A nanobody against a DUF3349 domain-containing protein

How does a binder grip a surface where carboxylates lie right beside nonpolar side chains? Carboxylates are costly to take out of water unless they receive hydrogen bonds in return, while nonpolar patches call for a close fit. That was the problem posed by a largely helical site on a DUF3349 domain-containing protein from Chloroflexota. The structures and binding effects here all came from computation, and none was tested by experiment.

The target sequence was: MMPSKENMSEYFQRLLKVLQCAFTVPLWKEEYLPLIYYLYEETDLTEREVAFIVGQLISSNYMDVIHDVSEARTDFEPDENDMEELITRLEGCGFGAWAKDSIGYK

The starting nanobody, numbered sequentially along its chain like the target, was: EVQLVESGGGLVQPGGSLRLSCVGSGRPISFFGTGWYRQAPGQEPEFLARIKILGATIYADSVKGRFTISRDLAKSTVYLQMDYLKPEDTAVYYCNAGPIRAKYGAWGQGTQVTVSS

Computed backbone of the complex, before any changes:
Amino acid sequence: MMPSKENMSEYFQRLLKVLQCAFTVPLWKEEYLPLIYYLYEETDLTEREVAFIVGQLISSNYMDVIHDVSEARTDFEPDENDMEELITRLEGCGFGAWAKDSIGYK
Amino acid sequence: EVQLVESGGGLVQPGGSLRLSCVGSGRPISFFGTGWYRQAPGQEPEFLARIKILGATIYADSVKGRFTISRDLAKSTVYLQMDYLKPEDTAVYYCNAGPIRAKYGAWGQGTQVTVSS
């Protein structure tokens, strides 16, 4: 599965817009690892889907980001304050509405 | 920042049913996976069920087929429907938001379920 905007469903396009509202690029790894952790652990997105969407956000290739997803699953311990700030940014950018509209997508 | 309150526990006969509720306040539960756990006196806590942000559900084998997790996002509430209850289901039931290994979520105070003749 190759990441591409042309293959991105409306559901993923809306999520990308939420993330672009919540984050100013460029992002460093310590900034996007909490996002990867949150998306994988709290949503129904797969490793590949998380890698795809975060790759689009940070303008990086999918293969590099999939390694960061593996790290977030196994070696990353989230800081409570970083996670609270992340969720606050997402809330302010319409993440709740996206999540509600996306129930049952998979 | 999310606060959770469980309710709906009580005394029920074997074979009966109960529906537990977990009401979130503060940050909406739409930002968290939400799960149910239970703990009987002298026992370790046991995972029961979890519903993720987009609606996928996960059940422990011990309760699959008898318990059903669901939610109503407009009411910021997650439910646990418990059917065919047995005396061994007697415990304090807790809801939790967020993954256990991360501390950015919350736990409720618990609600007692007692299954007895």

Its CDR1 lay against the target's Ile87 and Glu91, CDR2 ran along target residues 42 to 44, and CDR3 reached the target's Tyr37. Each mutant was made from the best design so far, the parent, and compared with it.

We begin with K52D and L54R in CDR2, which seemed to leave predicted affinity far lower. Binder Lys52 had grazed the target's acidic stretch around Glu42, while Leu54 had nestled against the target's Trp98 and Ala99. The mutant could not be placed reliably. An acid among acids, or a charge on a nonpolar patch, might have been responsible.

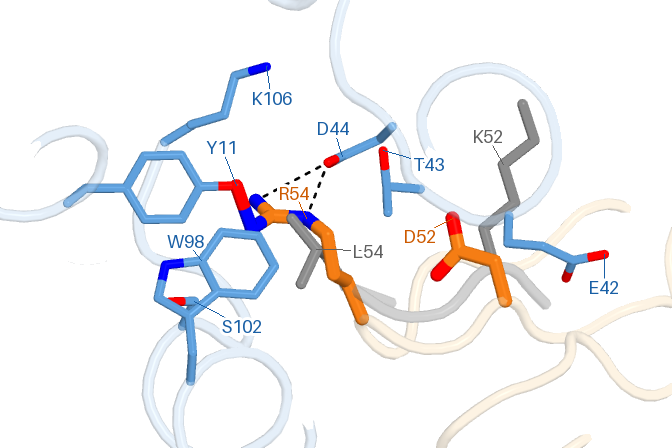
L54R and K52D near target Glu42, Asp44 and Trp98, with old side chains gray, new ones orange and target residues blue. Each close-up shows one of several predicted models, with close polar atoms joined by dashes; the description keeps to bonds found in a majority of the models.

The F31W, F32G mutant, in CDR1, was predicted to lose much of its affinity. Both binder phenylalanines had rested on the target's Ile87, with Phe31 also reaching Phe95. No trustworthy structure emerged, but the larger ring may have crowded the site while glycine gave up packing.

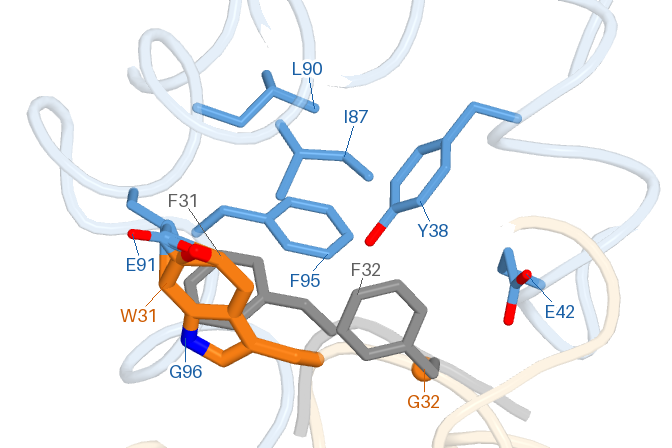
F31W and F32G with target Tyr38, Ile87 and Phe95.

With R27E and I53V, binding was expected to decrease sharply. In CDR1, Arg27 had formed salt bridges to the target's Glu84 and Glu91; glutamate lost them and merely brushed Ile87. Binder Val53 kept isoleucine's contacts with the target's Glu42 and Thr43, making the charge reversal the likelier cause.

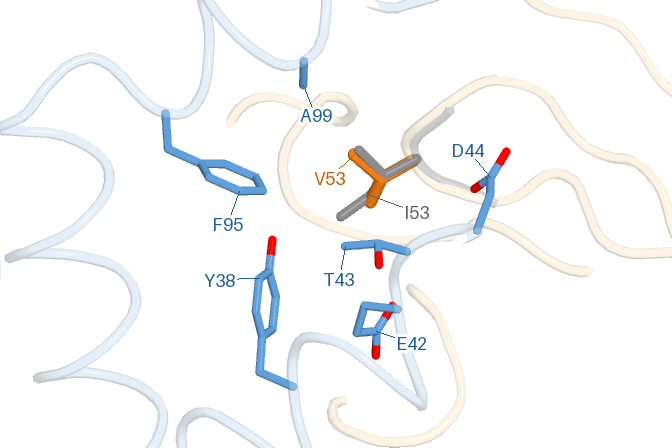
I53V with target Glu42, Thr43 and Phe95.

For G55L, G98V and R101S, the model expected binding to fall steeply. The backbone of binder Gly55 had hydrogen-bonded to the target's Asp44. In CDR3, Gly98 had skimmed the target's Glu42 and Arg101 had paired with its Glu41. The mutant's position was uncertain, perhaps because side chains did not fit where the glycines had been.

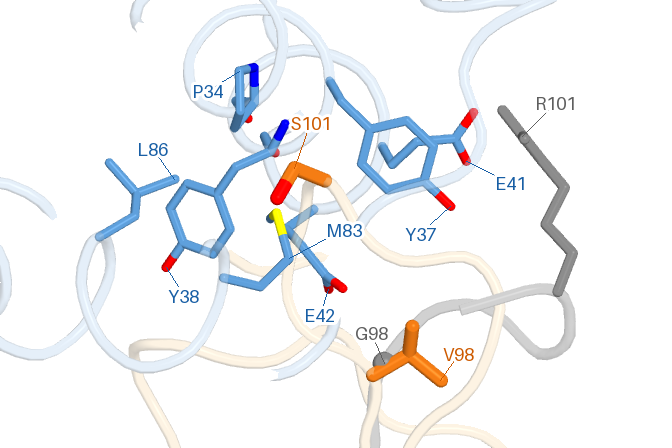
R101S and G98V, laid onto the parent's pose, with target Tyr37, Glu41 and Glu42.

Swapping in F31L, F32Y and G33A gave a stronger predicted binder, which became the parent. Leu31 kept the backbone hydrogen bond to the target's Tyr38 and the packing on Ile87 and Glu91, though it left Phe95 and Gly96. Tyr32 added a hydrogen bond to the target's Glu84, and Ala33 added packing on its Glu42. Any of these could have helped.

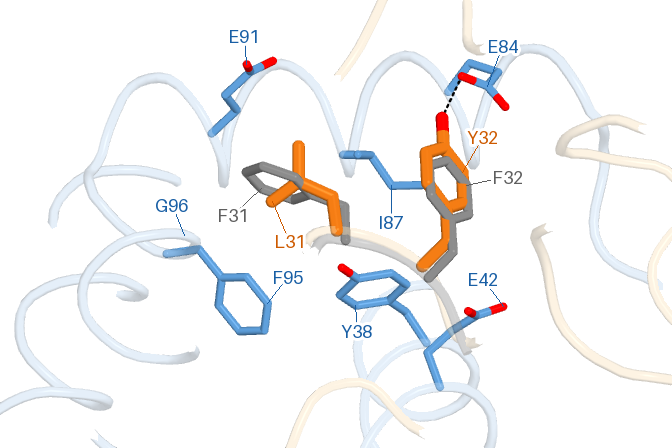
F31L and F32Y with target Tyr38, Glu84 and Ile87.

Introducing L54Y and R101Y brought a large decline in predicted binding. Binder Leu54 had fitted against the target's Trp98, Ala99 and Ser102, and Arg101 against its Tyr37. The model settled on no convincing arrangement; possibly a rigid ring was too bulky for leucine's niche.

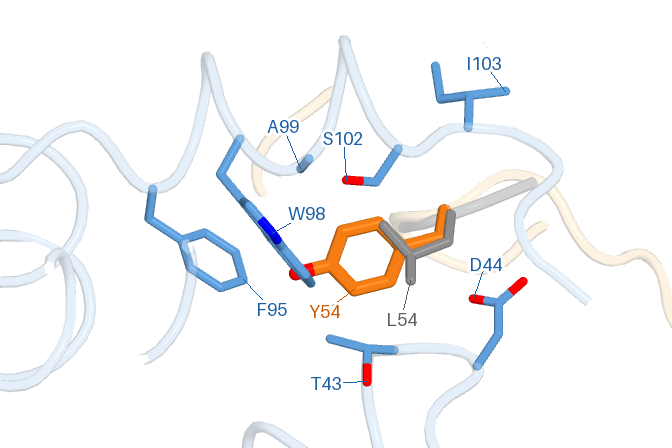
L54Y, laid onto the parent's pose, with target Trp98, Ala99 and Ser102.

It appeared that L31A and R101D left modeled affinity much lower. There was no dependable structure to inspect. Alanine would probably have given up leucine's packing on the target's Ile87, while aspartate brought negative charge toward an acidic surface.

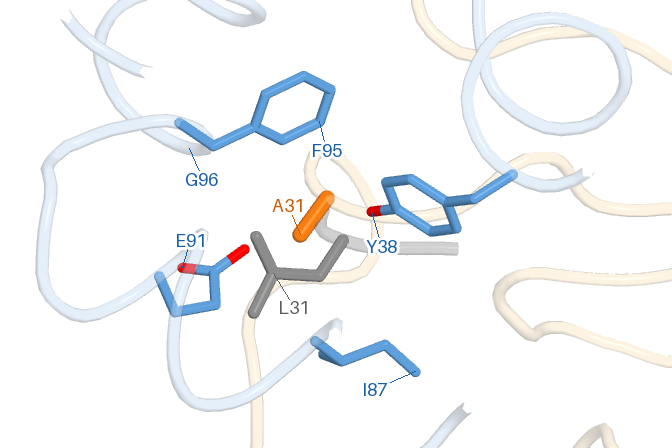
L31A with target Tyr38, Ile87 and Glu91.

The L31Y, R50L, I53G mutant was predicted to lose substantial affinity. Binder Arg50 had made only glancing contact, but Ile53 had packed against the target's Tyr38, Thr43 and Phe95. The binding mode became unclear. Glycine may have left a cavity, or tyrosine's hydroxyl may have fitted poorly where phenylalanine and leucine had served.

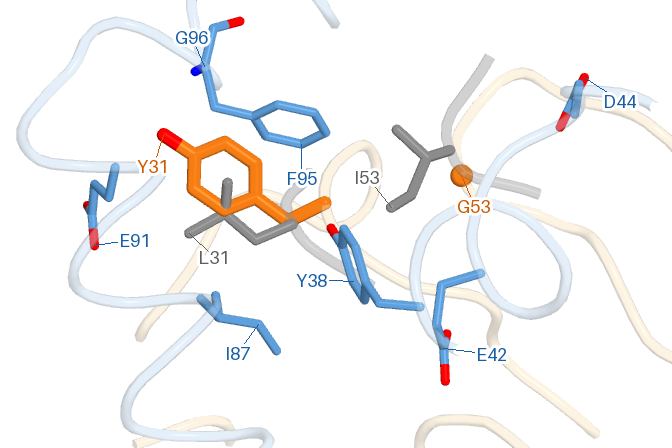
L31Y and I53G with target Tyr38, Glu42 and Phe95.

Once S30I and A56G were made, binding was expected to increase, and both were carried forward. In CDR1, Ser30 had hardly reached the target's Lys100, whereas isoleucine packed on Gly96, Ala99 and Lys100. Binder Gly56 kept its backbone hydrogen bond to the target's Asp44 but lost alanine's packing, and neighboring Gly55 lost its bond. The new nonpolar contact seemed the likelier benefit.

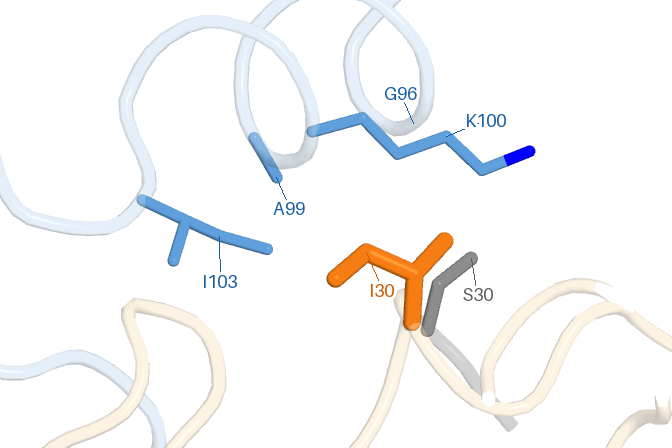
S30I with target Gly96, Ala99 and Lys100.

For R50L and R101G, the model expected binding to hold about level, so the parent stayed. Neither new residue touched the target steadily, although binder Arg101 had contacted its Tyr37 and the backbone around Arg73. Apparently both arginines were dispensable here, which cast suspicion on the mutations that had accompanied their replacement earlier.

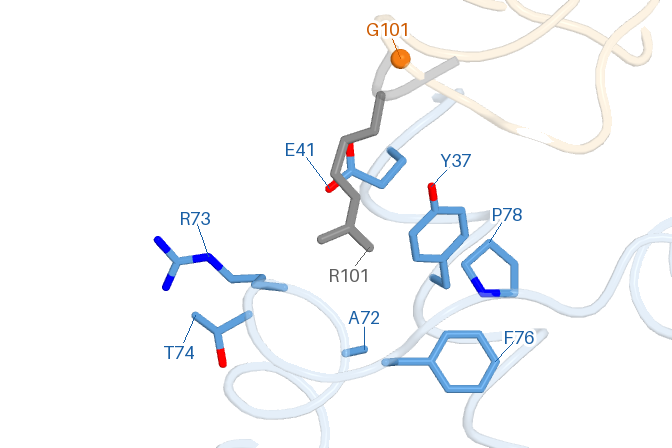
R101G with target Tyr37, Arg73 and Phe76.

Swapping in I30S and G56K made a weaker predicted binder. Serine gave up the packing on the target's Gly96, Ala99 and Lys100. Binder Lys56 lay against the target's Asp44 and Gly55 regained its hydrogen bond, yet these did not compensate. This supported a role for Ile30 without isolating it.

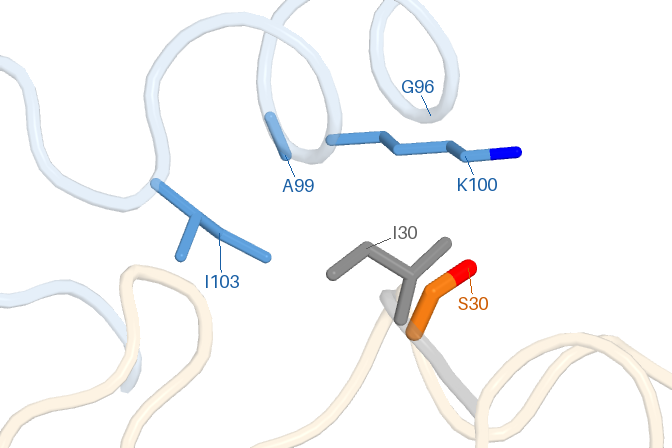
I30S with target Gly96, Ala99 and Lys100.

Introducing I53L, G56R and G98N produced a steep decline in predicted binding. Binder Leu53 kept the backbone hydrogen bond to the target's Glu42 but lost isoleucine's contact with Tyr38. Arg56 added packing on the target's Asp44, and Asn98 stayed marginal. Elsewhere, binder Arg27 lost its salt bridge to the target's Glu91. Side-chain shape at position 53 may have mattered, though these modest changes did not fully explain the drop.

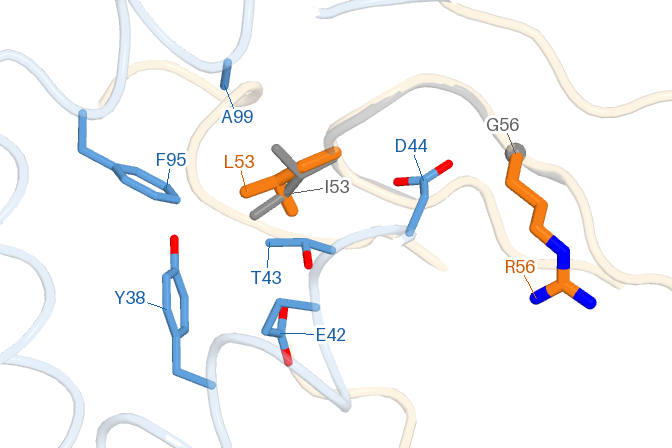
I53L and G56R with target Tyr38, Glu42 and Asp44.

It seemed that Y32D, I53L and R101G left predicted affinity far lower. Binder Asp32 gave up tyrosine's packing on the target's Ile87 and put a carboxylate near its Glu42. Leu53 again missed the target's Tyr38. Since R101G had been tolerated before, the other two mutations were the main suspects.

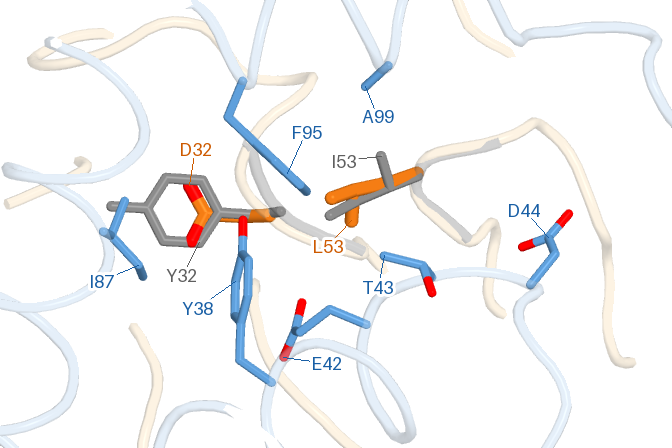
I53L and Y32D with target Tyr38, Glu42 and Ile87.

The R27E, A33Y, G98S mutant was expected to lose a great deal of affinity. Its orientation on the target was unresolved. Reversing the charge of binder Arg27 presumably set it against the target's Glu84 and Glu91 again, and tyrosine may have been too large where Ala33 had met the target's Glu42.

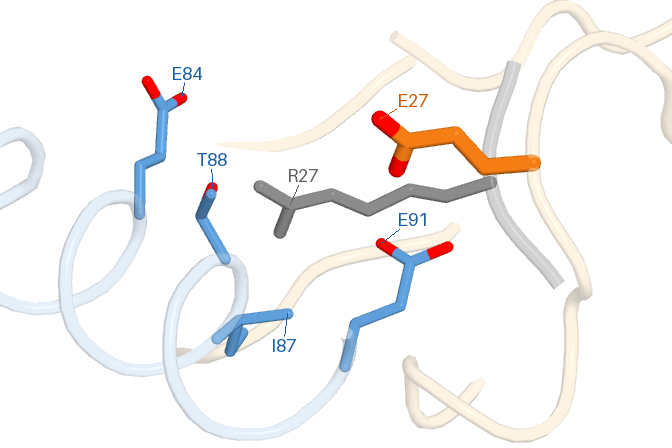
R27E with target Glu84, Ile87 and Glu91.

With R50W and Y104D, binding was expected to decrease greatly. Binder Arg50 had been peripheral, while Tyr104 in CDR3 had rested on the target's Glu80 and Met83. No credible complex was found. Aspartate probably traded aromatic packing for repulsion, although tryptophan's bulk could also have interfered.

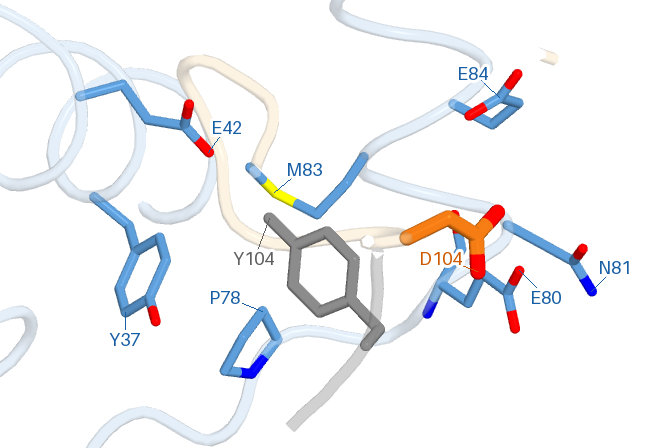
Y104D, laid onto the parent's pose, with target Glu80, Met83 and Glu84.

For I100P and G105A, the model expected binding to rise, and this mutant became the parent. Neither CDR3 position touched the target consistently before or after, and binder Arg27 and Arg101 actually lost contacts. The contacts therefore did not explain the gain. Proline and alanine both restrict backbone motion, so they may have steadied the loop.

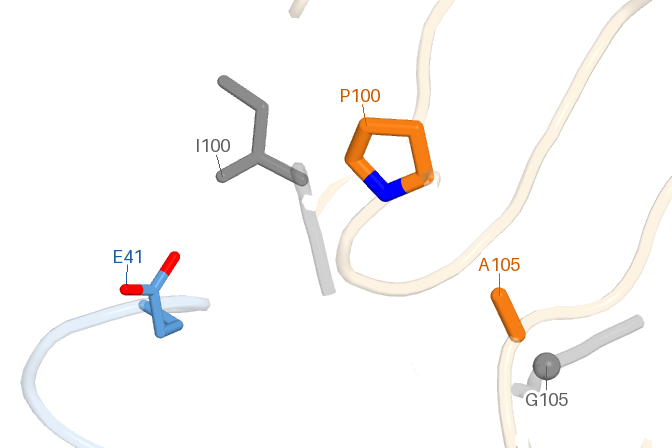
G105A and I100P with target Glu41.

Swapping in L54M, G98F and Y104F gave a much weaker predicted binder. Met54 kept most of leucine's contacts, trading the target's Ala99 for Leu45, and binder Phe98 found no steady partner. Binder Phe104 lost tyrosine's hydrogen bond to the target's Glu42 and its packing on Tyr37, Met83 and Ile87. The missing hydroxyl was a plausible cause, but so was bulk replacing Gly98.

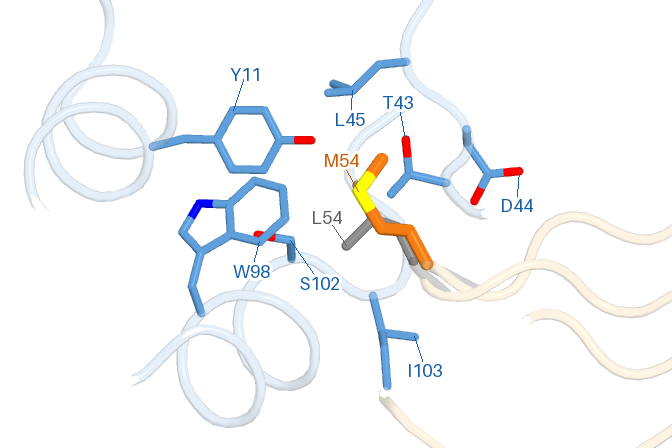
L54M with target Tyr11, Leu45 and Trp98.

The best design overall thus carried S30I, F31L, F32Y, G33A, A56G, I100P and G105A. It was predicted to bind far better than the starting nanobody, with a confidently modeled interface.

Its sequence was: EVQLVESGGGLVQPGGSLRLSCVGSGRPIILYATGWYRQAPGQEPEFLARIKILGGTIYADSVKGRFTISRDLAKSTVYLQMDYLKPEDTAVYYCNAGPPRAKYAAWGQGTQVTVSS

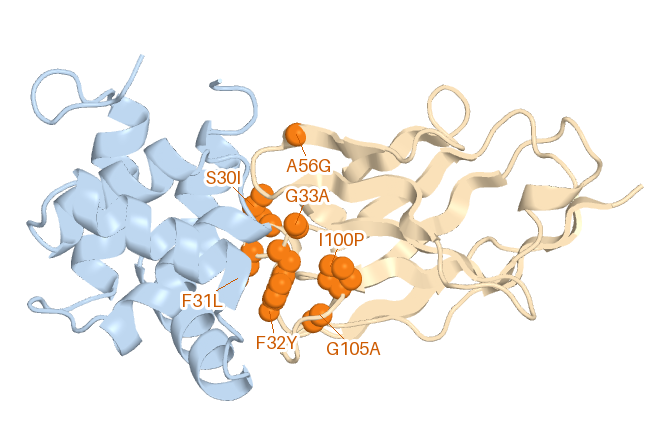
The final complex, with the target pale blue, the binder pale orange and side chains that differ from the start as orange spheres.

So what did this target want? The predictions favored nonpolar side chains of well-matched size: binder Ile30 against the target's Ala99 and Lys100, Leu31 and Tyr32 against its Ile87, Ile53 against its Phe95, and Leu54 against its Trp98. They also favored hydrogen-bond partners for the acids. Binder Arg27 met the target's Glu84, Tyr104 met its Glu42 while covering Met83, and the binder backbone engaged the target's Glu42 from positions 33 and 53 and its Asp44 from 54 and 56. Small residues at binder positions 33 and 56, and the Pro100 and Ala105 pair, accompanied predicted gains, while Arg50 and Arg101 looked optional.

The predictions disfavored new acids facing this surface, trimming the packing residues to alanine or glycine, and replacing binder Gly98. Extra positive charge alone was no evident remedy. Because mutations always came in groups, each of these preferences remained an inference.